# Shaping a nanobody around a target arginine

An arginine in a loop of the target, a DUF4180 domain-containing protein from Bacteroidota, was the most distinctive residue of this site. Side chains from several parts of a nanobody converged on it.

Target sequence: MEIQFEFYENGETKVAELLSRTLIHSAAEMLDIMMGAYYQGASSLIIHQGHLSGSFFDLKTGVAGDILQKFSTYRMRLAIIGKFDNFSSKSLADFIRESNKFGRINFCGNIEEARLALSK

Starting nanobody: QVQLVESGGGLVQAGGSLRLSCAASRSIDGIFSMGWYRQAPGKQRELVADISYRGLINYADSVKGRFTIARDNAKNTAYLQMNSLKPEDTAVYYCNALDLGEPRIELWGQGTQVTVSS

The two are predicted to dock like this:
Amino acid sequence: MEIQFEFYENGETKVAELLSRTLIHSAAEMLDIMMGAYYQGASSLIIHQGHLSGSFFDLKTGVAGDILQKFSTYRMRLAIIGKFDNFSSKSLADFIRESNKFGRINFCGNIEEARLALSK
Amino acid sequence: QVQLVESGGGLVQAGGSLRLSCAASRSIDGIFSMGWYRQAPGKQRELVADISYRGLINYADSVKGRFTIARDNAKNTAYLQMNSLKPEDTAVYYCNALDLGEPRIELWGQGTQVTVSS
């Protein structure tokens, strides 16, 4: 199956939600998805926590940092829908908190929160 | 602990119809998509149809125009209406559900036989 999105109009911006079942293991795979959304006119991407392999949430792998760099380079924003209050690592909790403050990658509980975060 | 319960398979003459149902045994928050796969003897399991929680539908080319998938989100149930059945549709049909939470969980039903006689 091809990569598929649902599109939302957030004021003057267009947001893509990934609806494919794909599992993303790396920044290179994320770049492919991000560029697919970009070429369809989106400036922001929404994915679900289960789209990401566990390596994203293991900070020593560098995957989260690499993905952040790709979104920064292409001036795109990301929101990840999931449950982010049960991580055992203090460093991951700190990363999520700081990421939400900066707003490049946003960790949200549902689609409405994700759209709101991406509207700022 | 969640089970998928399939029903509606059976034997039917070519040109006939069947309706498959698949329900989660308990409510599952965050079911991202539900769908149907099939496997004929000696063949790989293939996607027949799936439907996302947003209502985005995919069909295999071989069933487009003949099969219709629907989803009742309140009941966590998916339905597959199969019309104009052909002998080539003979397979075991498996319900599938994907939860994209943490952990990522993919659930499979036990399968239901659909046999289309010529």
């Amino acid at each position: 199956m091809e990569i598929q999105f649902e599109f939302y109009e957030n004021g003057e911006t267009k947001v893509a939600e990934l609806l494919s079942r794909t599992l993303i293991h790396s920044a290179a795979e994320m770049l492919d998805i991000m560029m697919g959304a970009y070429y369809q006119g989106a400036s922001s991407l929404i994915i679900h926590q289960g789209h990401l392999s566990g390596s994203f949430f293991d900070l020593k792998t560098g995957v989260a940092g690499d993905i952040l760099q790709k979104f920064s380079t292409y001036r795109m924003r990301l929101a990840i829908i999931g449950k982010f209050d049960n991580f055992s690592s203090k460093s991951l909790a700190d990363f999520i908190r700081e990421s939400n403050k900066f707003g490049r990658i946003n960790f949200c509980g549902n689609i409405e929160e994700a759209r709101l975060a991406l509207s700022k | 602990q969640v089970q998928l319960v399939e029903s509606g398979g059976g034997l039917v003459q070519a040109g006939g119809s069947l309706r498959l149902s698949c329900a989660a045994s308990r409510s599952i928050d965050g079911i991202f998509s539900m769908g149907w796969y099939r496997q004929a003897p000696g063949k790989q399991r293939e996607l027949v149809a799936d439907i996302s929680y947003r209502g985005l539908i995919n069909y295999a080319d071989s069933v487009k125009g003949r099969f219709t998938i629907a989803r009742d989100n309140a009941k966590n149930t998916a339905y597959l209406q199969m019309n104009s059945l052909k002998p080539e549709d003979t397979a075991v049909y498996y319900c599938n559900a994907l939860d994209l939470g943490e952990p990522r969980i993919e659930l499979w039903g036990q399968g239901t036989q659909v046999t289309v006689s010529s």

Both chains are numbered sequentially, without antibody-specific numbering. All structures, and every gain or loss of binding, were computed rather than measured. Each trial made one replacement in the best design so far and was compared with it.

## The center and rim of the site

The first trial was G35Y, at a CDR1 glycine that only grazed that arginine, the target's Arg21. The resulting nanobody was predicted to be a far looser binder than the starting design. It had no reliable placement on the target, perhaps because the ring found no room among the side chains around Arg21.

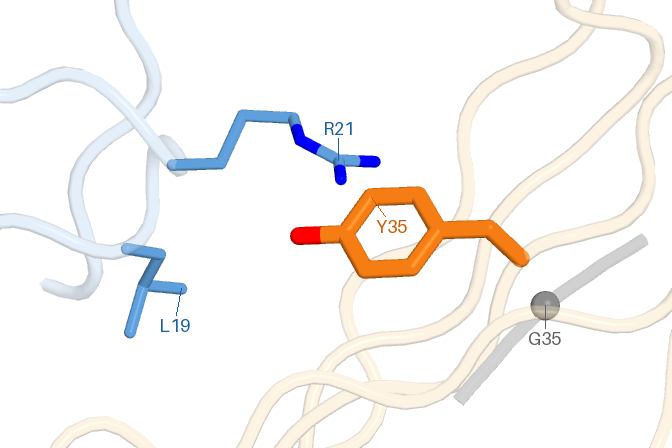
G35Y near target Leu19 and Arg21, with the old side chain gray, the new one orange and target residues blue. Each close-up shows one of several predicted models, with close polar atoms joined by dashes; a bond that most other predictions lack is treated as absent in the text.

E102D shortened a CDR3 glutamate that rested against the target's Gln49. This variant showed greatly reduced predicted binding, and its position on the target was uncertain. Since the charge was preserved, glutamate's length or backbone preference probably mattered.

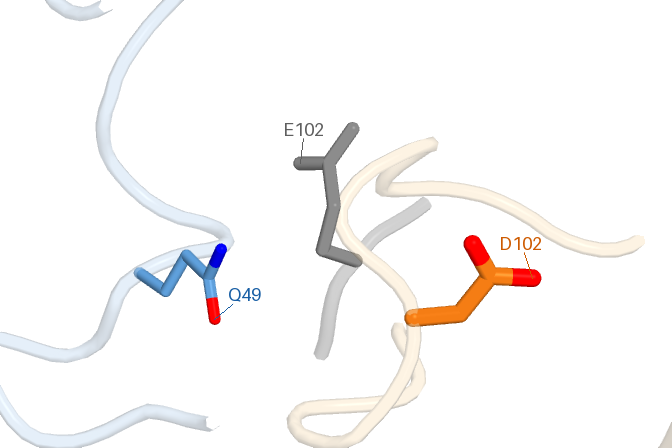
E102D beside target Gln49.

In CDR2, N58G removed an asparagine that touched the target's Met1 and hydrogen-bonded to its Gln4. Computed binding was far lower, with no dependable pose. Glycine offers no side chain to Gln4 and may also have loosened the backbone.

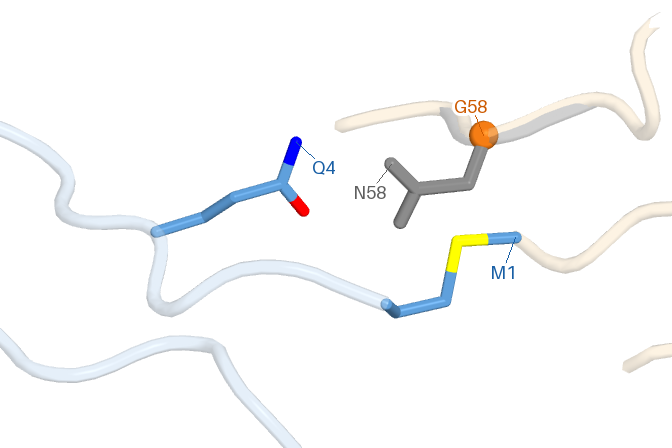
N58G laid onto the earlier design's pose, with target Met1 and Gln4.

## CDR3 against the histidines

L100N altered a leucine that lay against the target's His48, Gly50 and His51 and made a backbone-to-backbone hydrogen bond with Gly50. The result was a far looser binder in the model, without a settled pose. A short polar amide was probably a poor cover for the histidine rings.

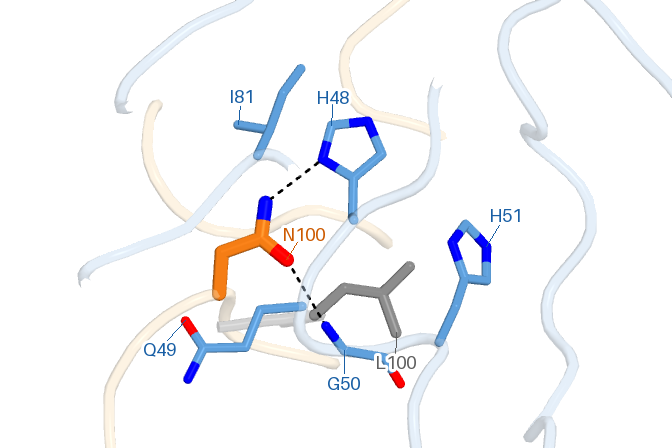
L100N with target His48, Gln49, Gly50, His51 and Ile81.

L100M put methionine in place of that leucine on the same histidine patch. The variant showed improved predicted binding and became the best design so far. Met100 kept the leucine's contacts and also reached Arg21, while the binder's Tyr53 gained contact with target Leu19, and its Arg104 with target Gly50. A longer, flexible nonpolar chain seemed able to span the patch and the arginine together.

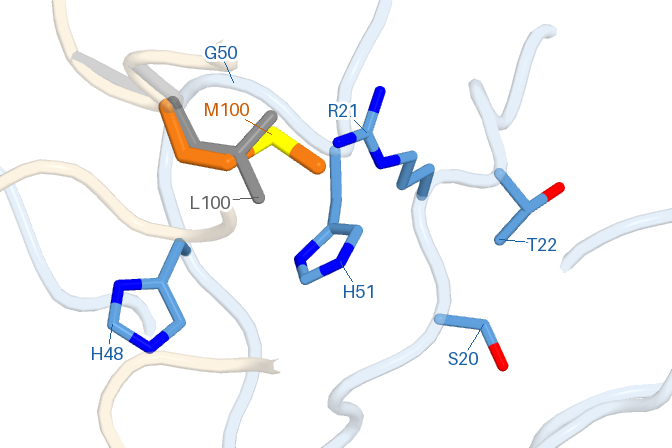
L100M among target Ser20, Arg21, Thr22, His48, Gly50 and His51.

## CDR2 and the neighboring CDR1 ring

With Met100 carried forward, D50G removed the binder aspartate that formed a salt bridge with target Arg21. Predicted binding was far lower, and no trustworthy complex emerged. The enclosed positive charge likely needed this negative partner.

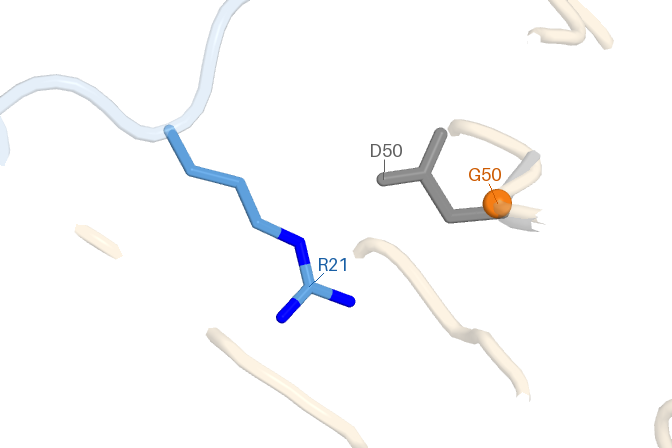
D50G laid onto the earlier design's pose, with target Arg21.

Y53I replaced a tyrosine that hydrogen-bonded to the target's Glu17 and His48 and leaned on both of them and on Leu19. The resulting nanobody was modelled as a tighter binder and became the best design so far. Ile53 itself only brushed Leu19. However, the binder's Phe32 gained contact with target Ser20, and its Arg54 traded packing against Tyr8 for packing against Glu6 and Glu17. Removing the ring may have let these neighbors settle more favorably.

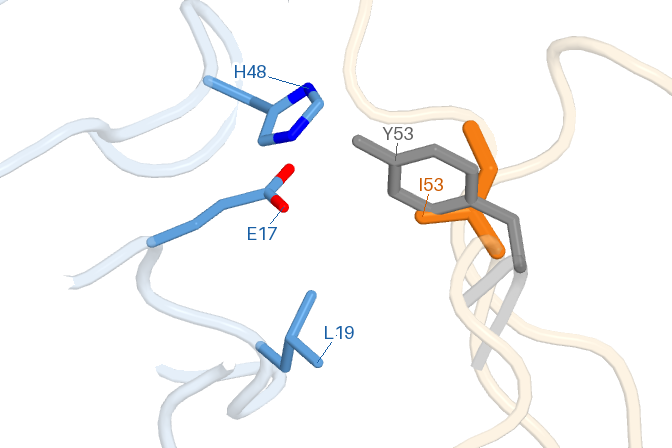
Y53I near target Glu17, Leu19 and His48.

On the design carrying Met100 and Ile53, F32W enlarged the CDR1 ring nestled against target Leu19, Ser20, His48 and His51. The variant showed sharply reduced computed binding. Trp32 touched Arg21 instead of Ser20, and the binder's Arg54 lost contact with target Glu6 and Ile111. The space appeared closely fitted to phenylalanine, so extra bulk may have displaced CDR2.

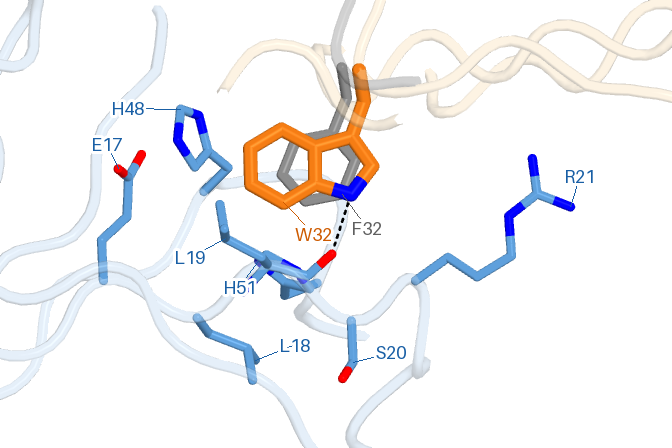
F32W with target Glu17, Leu18, Leu19, Ser20, Arg21, His48 and His51.

R54G removed a binder arginine that lay across the target's Glu6, Glu17, Leu19 and Ile111, with a hydrogen bond to Tyr8 and a salt bridge to Glu17. Expected binding was far lower, and the model could not place the nanobody reliably. Arginine probably suited this acidic surface by combining a positive tip with a long nonpolar stem.

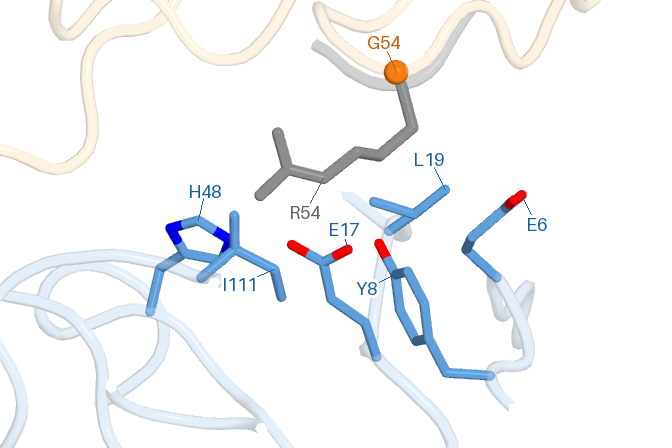
R54G laid onto the earlier design's pose, with target Glu6, Tyr8, Glu17, Leu19, His48 and Ile111.

## The arginine's flank and the edges of the interface

L98P changed a CDR3 leucine that sat against target Arg21. The outcome was a far looser predicted binder with no credible pose. Proline probably could not match leucine's fit along the arginine, and it may have distorted the loop's backbone.

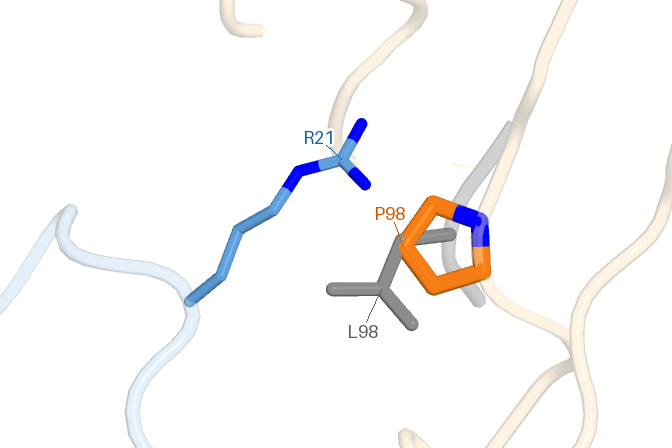
L98P laid onto the earlier design's pose, with target Arg21.

N58K replaced the binder asparagine, whose contact by then was its hydrogen bond to target Gln4. This variant showed reduced binding in the prediction. Lys58 found no lasting partner on the target. Together with the glycine result, this suggested that a short amide suited Gln4.

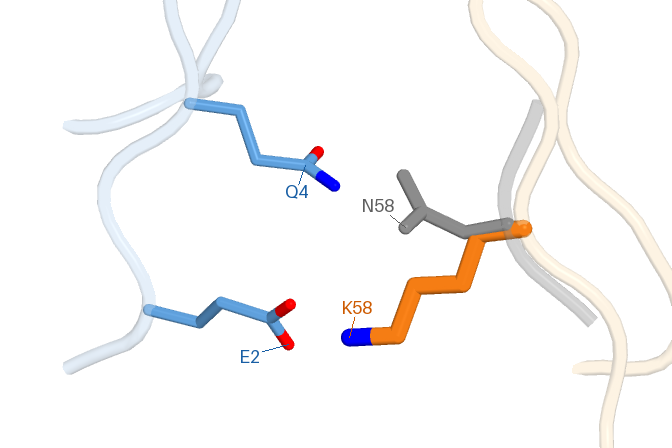
N58K near target Glu2 and Gln4.

L98W put tryptophan in place of the leucine flanking Arg21. Modelled binding was far lower. Trp98 still touched the arginine, but the nanobody shifted: Met100 left target His48, Arg104 lost its hydrogen bond to the Arg21 backbone, and Glu106 lost its salt bridge to Arg21. Aromatic rings often stack well on arginine, but this one apparently pushed the other partners away.

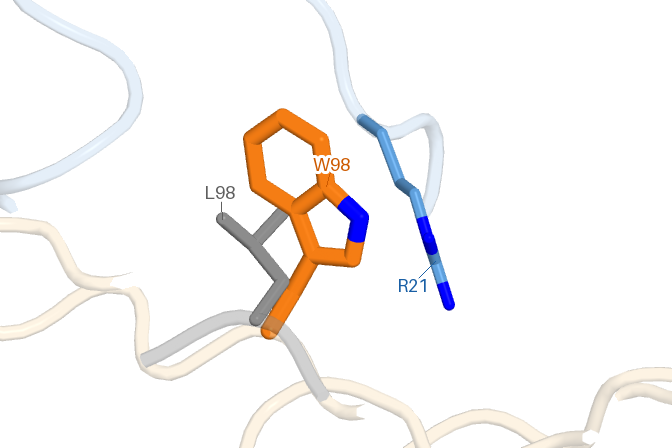
L98W beside target Arg21.

E102K reversed the charge of the binder glutamate resting on target Gln49. The resulting nanobody was computed to be a far looser binder. Lys102 only skimmed the target's Gln49, Lys83 and Asn86, the pose moved, and the binder's Arg54 no longer lay against Glu6, Glu17 or Ile111. Repulsion from Lys83 may have contributed, although the aspartate result implied that negative charge alone was insufficient.

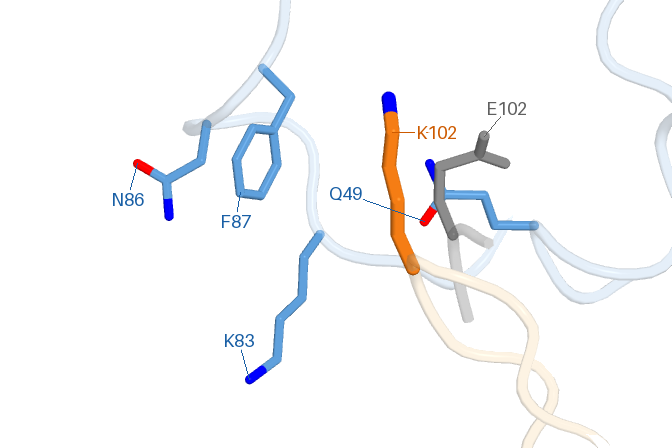
E102K with target Gln49, Lys83, Asn86 and Phe87.

## CDR1 and CDR3 around the central loop

N96S shortened a CDR3 asparagine that hydrogen-bonded to target Arg21. The variant showed reduced predicted binding. Ser96 bonded to the arginine through both side chain and backbone, and the binder's Ser52 gained contact with target Leu19. Yet Phe32 left target Ser20, Arg54 left Ile111, and Asn58 lost its bond to Gln4. The shorter side chain may have held the arginine at the expense of the surrounding fit.

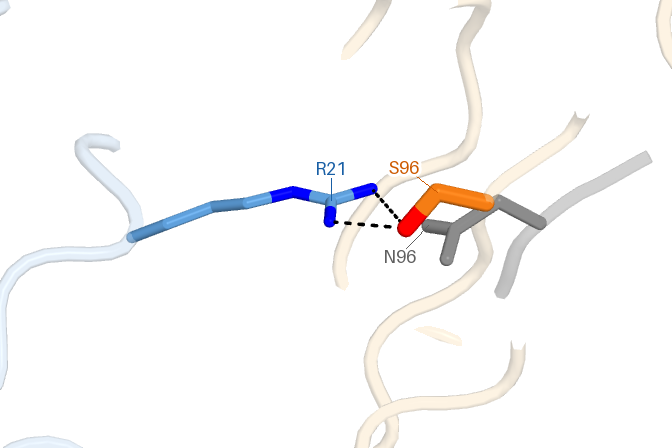
N96S beside target Arg21.

S33P replaced a CDR1 serine that also hydrogen-bonded to Arg21. Computed binding was far lower, and the pose was unresolved. Proline lacks the hydroxyl and restricts the backbone, and either could have disrupted the arginine's surroundings.

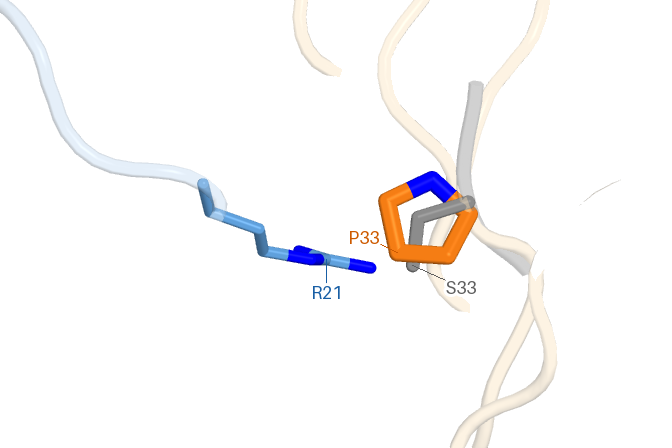
S33P laid onto the earlier design's pose, with target Arg21.

F32Y added a hydroxyl to the binder ring lying against target Leu19, Ser20, His48 and His51. The result was a far looser binder by prediction. Tyr32 kept those contacts and added hydrogen bonds to His51 and the backbones of Leu18, Leu19 and Ser20, so the contacts did not explain the loss. Burying a hydroxyl in a snug space may have cost more than the bonds repaid.

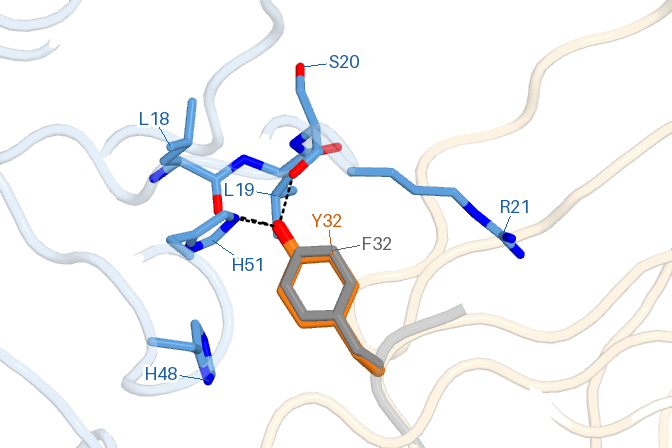
F32Y with target Leu18, Leu19, Ser20, Arg21, His48 and His51.

L98Y exchanged the binder leucine alongside Arg21 for tyrosine. This variant showed greatly reduced expected binding and had no convincing placement. Taken with proline and tryptophan, it suggested that the position needed leucine's size and shape.

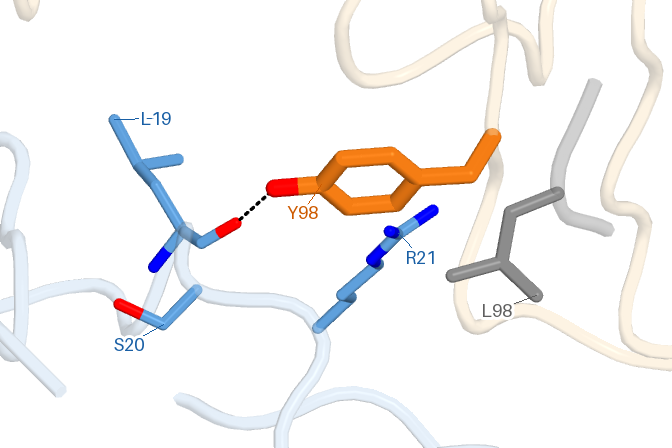
L98Y near target Leu19, Ser20 and Arg21.

M100L, with Ile53 still present, restored leucine where methionine touched target Arg21, His48, Gly50 and His51. Predicted binding was lower. Leu100 kept the histidine patch and the backbone bond to Gly50 but missed Arg21, while the binder's Arg54 lost packing against Ile111, and Arg104 against Gly50. This supported the inference that methionine's reach was useful with either residue at position 53.

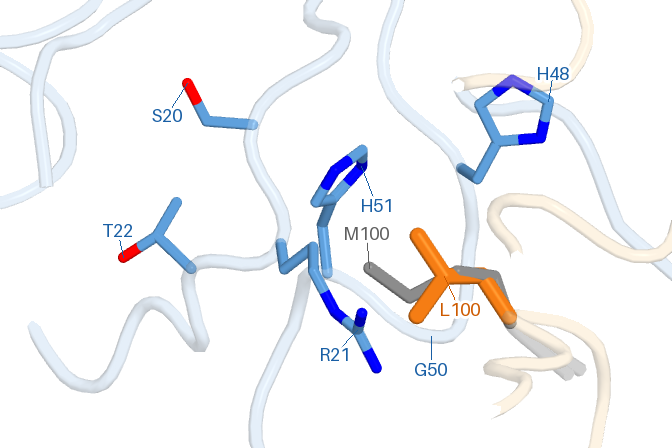
M100L among target Ser20, Arg21, Thr22, His48, Gly50 and His51.

F32Q swapped the binder ring contacting target Leu19, Ser20, His48 and His51 for a flexible amide. The resulting nanobody was modelled as a far looser binder, with no reliable pose. Like the tryptophan and tyrosine results, this pointed to a need for a nonpolar ring of phenylalanine's size.

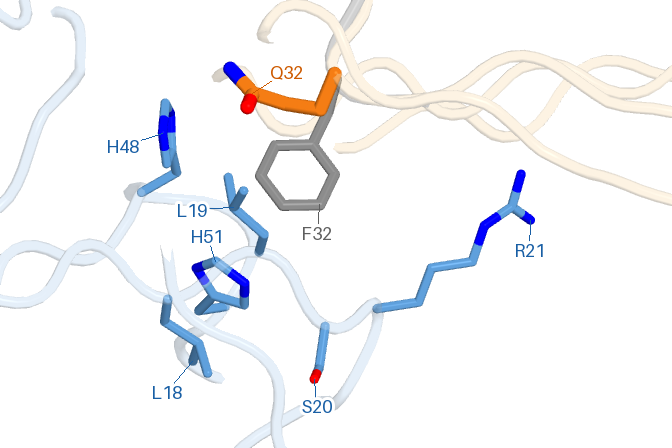
F32Q laid onto the earlier design's pose, with target Leu18, Leu19, Ser20, Arg21, His48 and His51.

## What this target wants from a binder

The best design overall carried L100M and Y53I. It was predicted to bind far better than the start, though its modelled interface was only moderately certain.

Final nanobody: QVQLVESGGGLVQAGGSLRLSCAASRSIDGIFSMGWYRQAPGKQRELVADISIRGLINYADSVKGRFTIARDNAKNTAYLQMNSLKPEDTAVYYCNALDMGEPRIELWGQGTQVTVSS

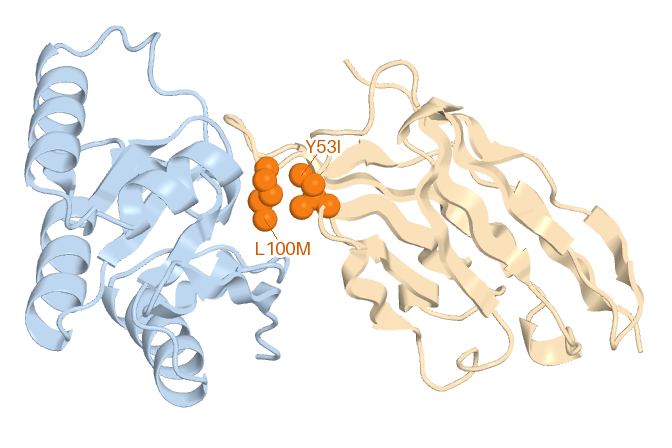
The final complex, with the target pale blue, the binder pale orange and side chains that differ from the start as orange spheres.

The predictions favored surrounding target Arg21 with a negative charge at binder position 50, hydrogen bonds from Ser33 and Asn96, and leucine at 98. The binder's Glu106 added a salt bridge and its Arg104 bonded to the target backbone, though neither was varied.

Around that center, they favored phenylalanine at 32 and methionine at 100 against the target's histidines, and arginine at 54 across its acidic strand surface. Isoleucine was preferred to tyrosine at 53. At the edges, asparagine at 58 suited target Gln4, and glutamate at 102 suited Gln49.

They disfavored larger rings at 32, aromatic bulk at 35 or 98, polar replacements at 32 or 100, proline at 33 or 98, glycine at 50, 54 or 58, serine at 96, lysine at 58 or 102, and aspartate at 102. Extra hydrogen bonds did not guarantee better predicted binding, and a close overall fit appeared to matter more.